Biochemist: Which surface does the binder cover on this plasmid stabilization protein from Lentisphaerota?

Structural biologist: The target's first strand and the two helices that follow, where nonpolar side chains lie among lysines, glutamines and an arginine. The structures and outcomes here are all computed, not measured, and may be mistaken.

Biochemist: The target's sequence is MKVLFYAEAVQELRDAASYYKSIYTELGLDFQAEIKTQIHKISENPELSPIRDDMTRRISLARFPYFIIYLLEKDIIWIVAVAHHKRFPDYWKNRI

The starting design, a 67-residue minibinder, is MSERDYRMVLFDSDGNILVAETARDVLLQAYRNAKSPSVRAELLDKIEAVENGEDPQDIGASIYEVQ

Co-folded model of the target and the binder:
Amino acid sequence: MKVLFYAEAVQELRDAASYYKSIYTELGLDFQAEIKTQIHKISENPELSPIRDDMTRRISLARFPYFIIYLLEKDIIWIVAVAHHKRFPDYWKNRI
Amino acid sequence: MSERDYRMVLFDSDGNILVAETARDVLLQAYRNAKSPSVRAELLDKIEAVENGEDPQDIGASIYEVQ
């Protein structure tokens, strides 16, 4: 299934990856690898995660305190946000 | 150009998240950054595939379109 990113989600990914890489390189690689793994899981089975009242779905990273927030629309997966657990809840809502 | 004008994102093998306007350009960035001869050769093959009209998401490069 095709996956598209919102530009805001790409910026959140770049900021998070840069942060972890600044601690040490392997940590940044681990973050990127888990992001890739979760995107692959979403692309294979996008409805496994429950739909929420705002029509978004989310998946948690196992090792990092982030959700991937996505929409499934017309057989396209839209990555809306890569949201740190401590950010204000639903801050991405104005993107949709 | 502004980073907000990009249309492609690529997750490279060094933990970088690269952006560019085209699939060809983001793969070229990855190629310029790569030091391993085998990674560089794979990236050249993927650049050729994109230049031949293959869909970037079908070439196994962790490359995606951006809204």

Each step is compared with the parent, the best design so far. What does Tyr6→Trp do, in a binder loop?

Structural biologist: It is predicted to bind far worse. The tyrosine rests on target Val10 and hydrogen-bonds to the backbone of target Ala7. Tryptophan is bulkier and lacks the hydroxyl, and no reliable binding arrangement emerges.

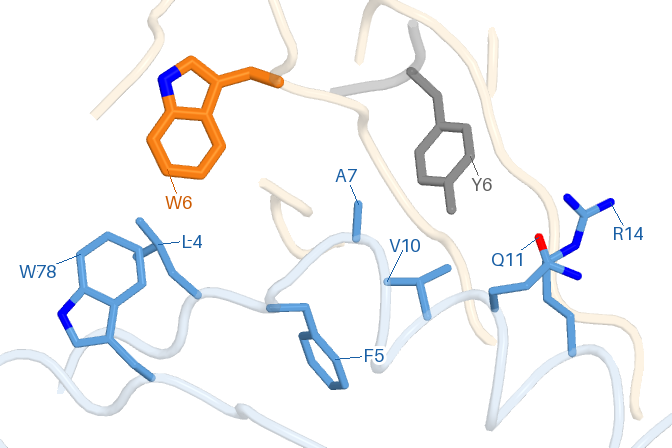
Tyr6→Trp overlaid on the parent's pose near target Ala7 and Val10, with the old side chain gray, the new one orange and target residues blue. Only one of the repeated predictions is pictured each time, with dashes for its possible hydrogen bonds; only those that persist from model to model count as bonds in the text.

Biochemist: And Tyr64→Leu, in the binder's third strand?

Structural biologist: Predicted binding is much worse. Tyr64 lies against target Val3, Phe5 and Ile39, and with leucine the binder cannot be placed confidently. Being nonpolar seems insufficient; the ring's reach may matter.

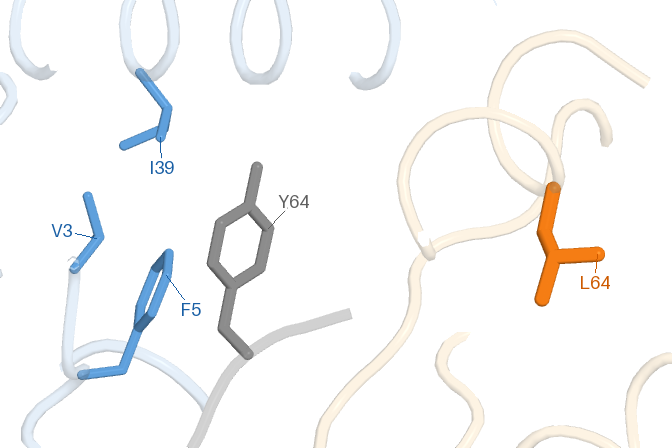
Tyr64→Leu on the parent's pose, with target Val3, Phe5 and Ile39.

Biochemist: What about the loop replacement Ser62→Gly?

Structural biologist: It is predicted to bind about as well, so the parent stays. Serine's contact with target Lys36 goes, as do the binder's Glu3 salt bridge and Tyr6 hydrogen bond. Binder Asp55 gains a salt bridge to target Lys2, which may compensate.

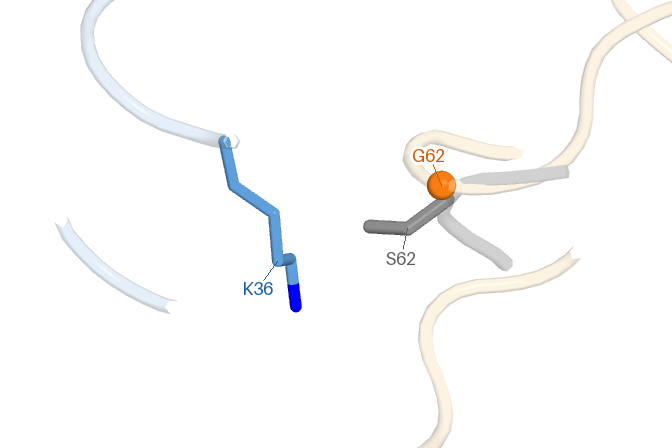
Ser62→Gly beside target Lys36.

Biochemist: Suppose Ser13→Gln and Val66→Leu come together, both in loops.

Structural biologist: The pair is predicted to bind far worse. Ser13 only grazes target Leu29, while Val66 sits against target Ala7 and Val10. Both side chains grow and the pose becomes uncertain, but either could be responsible.

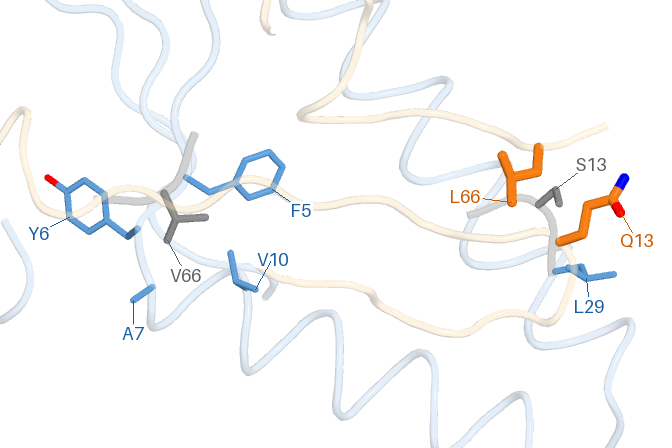
Ser13→Gln and Val66→Leu on the parent's pose, with target Ala7, Val10 and Leu29.

Biochemist: How does Tyr64→Ala fare?

Structural biologist: Much worse, by prediction, with no dependable pose. A methyl group presumably cannot cover target Val3, Phe5 and Ile39. Together with the leucine result, this suggests the patch needs a large ring.

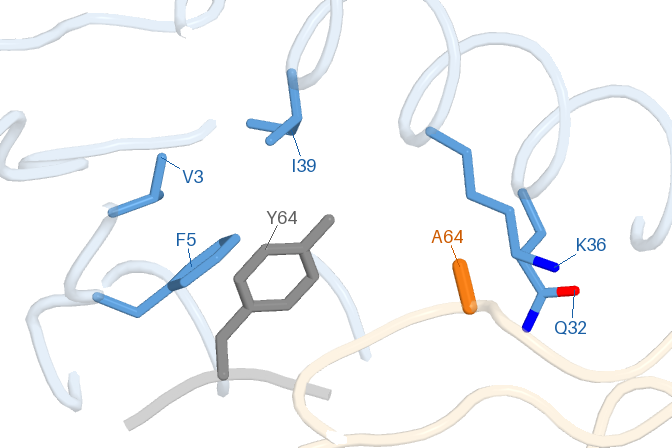
Tyr64→Ala on the parent's pose, facing target Val3, Phe5 and Ile39.

Biochemist: And Tyr64→Ala with Val19→Leu, in the second strand?

Structural biologist: That too is predicted to bind far worse. Val19 leans on target Arg14 in the parent, but the variant has no trustworthy placement. The alanine does that alone, so we learn little about leucine.

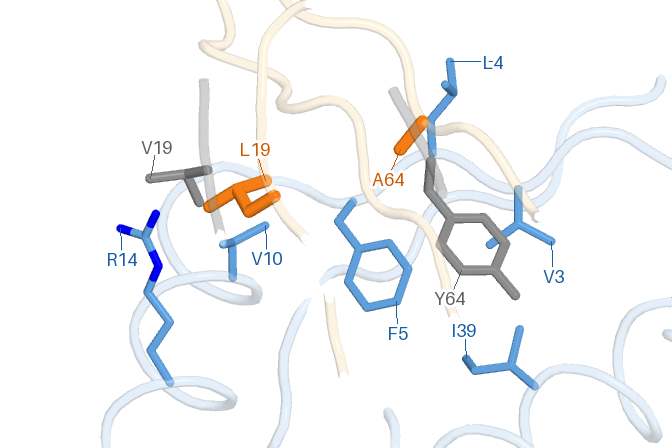
Tyr64→Ala and Val19→Leu, with target Phe5, Arg14 and Ile39.

Biochemist: What does Asp14→Trp do in its loop?

Structural biologist: Predicted binding hardly changes, and the parent is kept. Aspartate's backbone hydrogen bond to target Lys21 gives way to a ring that merely brushes target Lys21, Leu29 and Gln32. Binder Gly15 gains a backbone hydrogen bond to target Gln32, and binder Asp55 pairs with target Lys2. The added bulk seems to find little to grip.

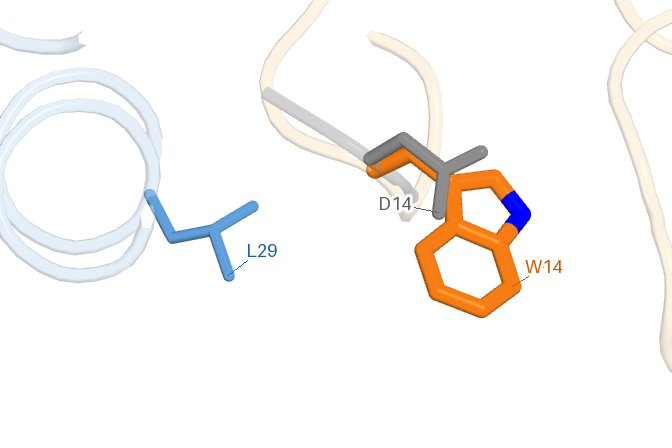
Asp14→Trp near target Leu29.

Biochemist: What of Gln57→Val, in a loop, with Glu65→Asp, in the third strand?

Structural biologist: This design is predicted to bind much worse. In the parent, Gln57 hydrogen-bonds to the backbone of target Val3, while Glu65 forms a salt bridge with target Lys2 and pairs backbones with target Phe5. Valine has no polar side chain and aspartate has less reach, so either might explain why no convincing pose remains.

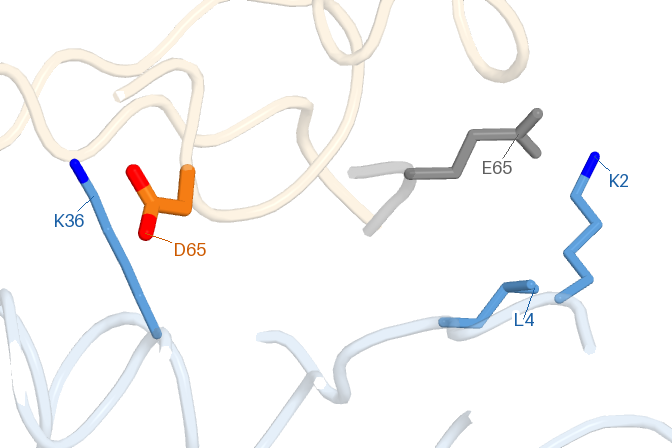
Glu65→Asp on the parent's pose, near target Lys2 and Leu4.

Biochemist: And Glu3→Tyr, near the binder's amino terminus?

Structural biologist: The prediction is essentially unchanged, so the parent stands. The salt bridge to target Arg14 disappears and tyrosine finds no lasting partner. Binder Tyr6 also loses its hydrogen bond, and binder Ile17 its contact with target Ala17. These look dispensable.

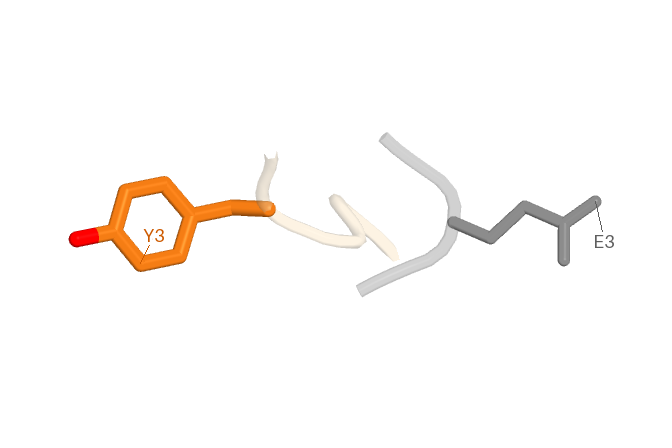
Glu3→Tyr with the old binder laid onto the new pose, and no target residue near enough to draw.

Biochemist: How about Ile17→Arg, in the second strand?

Structural biologist: It is predicted to bind far worse. Isoleucine nestles against target Leu13, Arg14 and Ala17, with a backbone hydrogen bond to that arginine. The variant has no credible pose, plausibly because it puts a long, positive side chain on a nonpolar spot beside another positive charge.

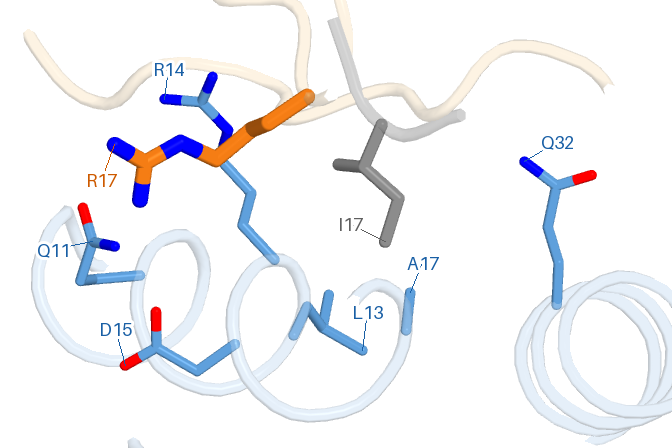
Ile17→Arg on the parent's pose, among target Leu13, Arg14 and Ala17.

Biochemist: What follows from Asp55→Gly, in a loop?

Structural biologist: Little difference in predicted binding, and no new parent. Asp55 only skims target Lys2, and glycine makes no stable contact. Hydrogen bonds from binder Asp12 and Gln57 also vanish, at no evident cost.

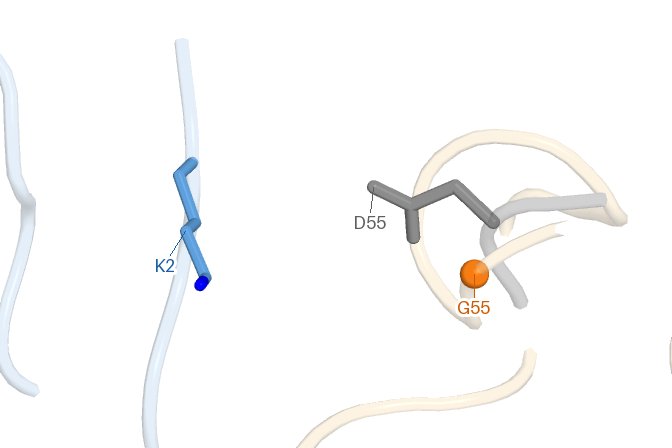
Asp55→Gly beside target Lys2.

Biochemist: And Phe11→Met, in the binder's first strand?

Structural biologist: It is predicted to bind better, and becomes the parent. Methionine gives up target Phe5 but keeps target Leu13, Gln32, Ile35 and Lys36, adding a backbone hydrogen bond to the lysine. Binder Ile17 now reaches target Gln32, while polar contacts from binder Glu3, Tyr6 and Asp12 drop out. A flexible chain may fit between these helices more comfortably than a rigid ring.

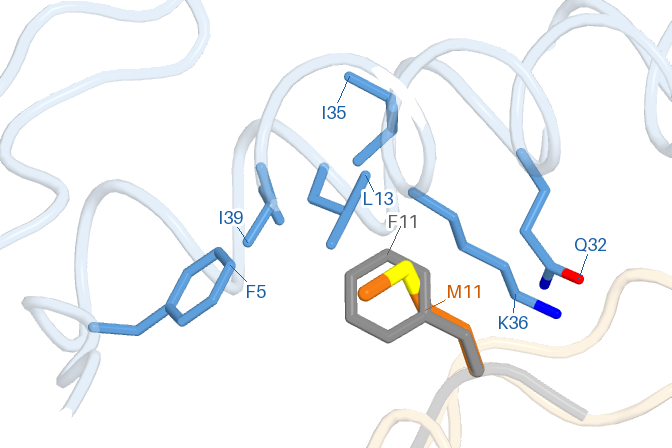
Phe11→Met with target Phe5, Leu13, Gln32, Ile35 and Lys36.

Biochemist: What about Val9→Lys with Val19→Thr, both in strands?

Structural biologist: Together they are predicted to bind much worse. Val9 touches target Phe5 and Val10, and Val19 touches target Arg14. Making both polar leaves the pose unresolved. Burying lysine's charge could be costly, though this step cannot separate the two.

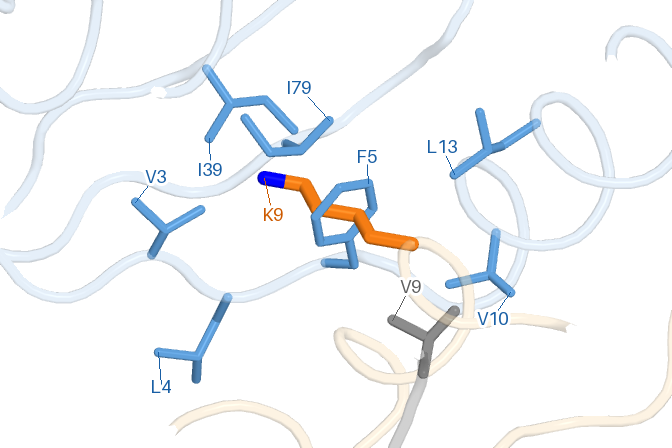
Val9→Lys on the parent's pose, near target Phe5 and Val10.

Biochemist: And Met11→Ala?

Structural biologist: Predicted binding is far worse. Where methionine meets target Leu13, Gln32, Ile35 and Lys36, alanine scarcely reaches Gln32. The space between the helices apparently needs filling.

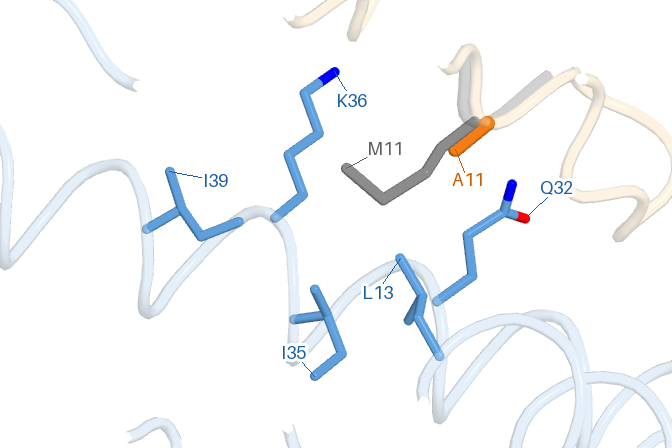
Met11→Ala facing target Leu13, Gln32, Ile35 and Lys36.

Biochemist: What does Tyr6→Val do in the binder?

Structural biologist: It is predicted to bind much like the parent, which we keep. Tyrosine's contact with target Val10 goes, and valine makes no consistent one. So tryptophan's earlier trouble probably comes from bulk, more than from losing tyrosine.

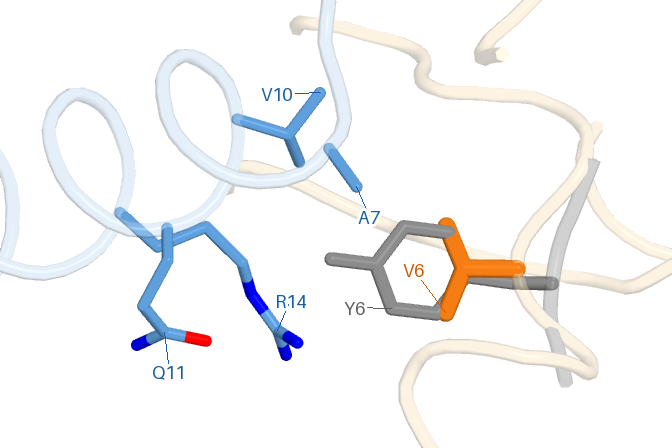
Tyr6→Val near target Ala7 and Val10.

Biochemist: How do Ile17→Val and Gln57→Trp fare together?

Structural biologist: They are predicted to bind better, and both pass into the new parent. Val17 keeps target Leu13 and Arg14, including the backbone hydrogen bond, but releases target Ala17 and Gln32. Trp57 trades glutamine's hydrogen bond to target Val3 for broad contact with target Met1, Lys2, Val3 and Ser43. Binder Gly15 and Ser62 gain hydrogen bonds to target Gln32 and Lys36, respectively. The ring's coverage may help, but neither replacement is tested alone.

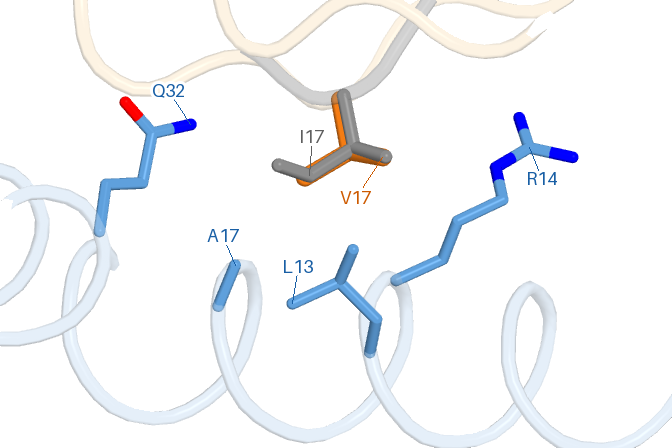
Ile17→Val with target Leu13, Arg14, Ala17 and Gln32.

Biochemist: What about Tyr6→Trp with Trp57→Gln?

Structural biologist: The combination is predicted to bind far worse. Trp6 leaves target Val10 for target Leu4 and Trp78, while Gln57 holds none of tryptophan's contacts. Binder Val17 and Ser62 lose their hydrogen bonds, though binder Val9 gains target Phe5. Since Tyr6→Trp alone hurts an earlier parent, we cannot simply blame losing Trp57.

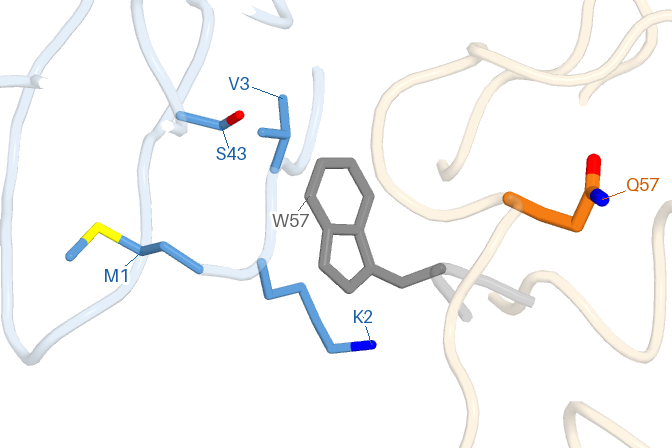
Trp57→Gln near target Met1, Lys2, Val3 and Ser43.

Biochemist: And Tyr6→Trp with the loop replacement Ala61→Gly?

Structural biologist: Much worse predicted binding, with no well-defined pose. In the parent, Tyr6 rests on target Val10 and Ala61 has only a glancing contact with target Lys36. Glycine may loosen the loop, but Trp6 is the likelier cause, since every design carrying it fares badly.

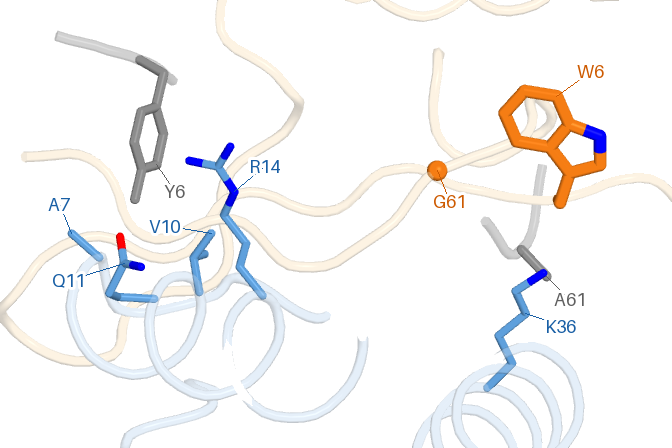
Tyr6→Trp and Ala61→Gly on the parent's pose, with target Val10 and Lys36.

Biochemist: Which design is best overall?

Structural biologist: The one carrying Phe11→Met, Ile17→Val and Gln57→Trp. It is predicted to bind far better than the start, with a confidently modelled interface.

Its sequence is MSERDYRMVLMDSDGNVLVAETARDVLLQAYRNAKSPSVRAELLDKIEAVENGEDPWDIGASIYEVQ

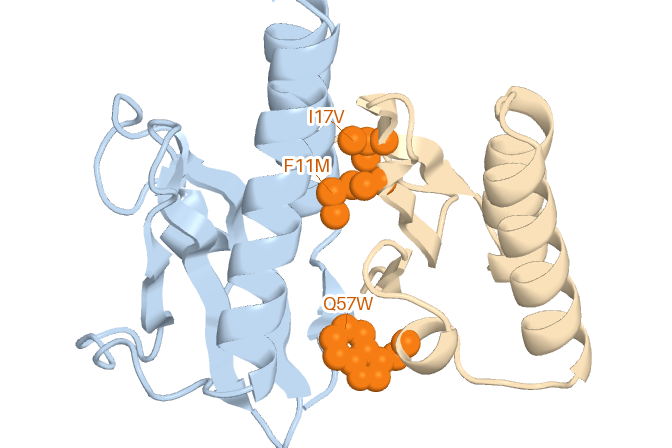
The final complex, target pale blue and binder pale orange, with side chains that differ from the start as orange spheres.

Biochemist: So what does this target want from a binder?

Structural biologist: The predictions favor well-fitted nonpolar side chains. Binder position 11 needs a substantial one between the target's helices, with methionine ahead of phenylalanine. Position 64 favors tyrosine over target Val3, Phe5 and Ile39. Position 17 suits a branched nonpolar residue against target Leu13 and Arg14, and valine there does well alongside Trp57, which covers the target's amino terminus.

Binder Glu65 and Gln67 pair backbones with target Phe5, and binder valines 9, 19 and 66 line the first helix, though their individual importance is unresolved. Binder positions 3, 14, 55 and 62 tolerate the replacements tried. The predictions argue against tryptophan at binder position 6, arginine at 17, alanine at 11, and leucine or alanine at 64.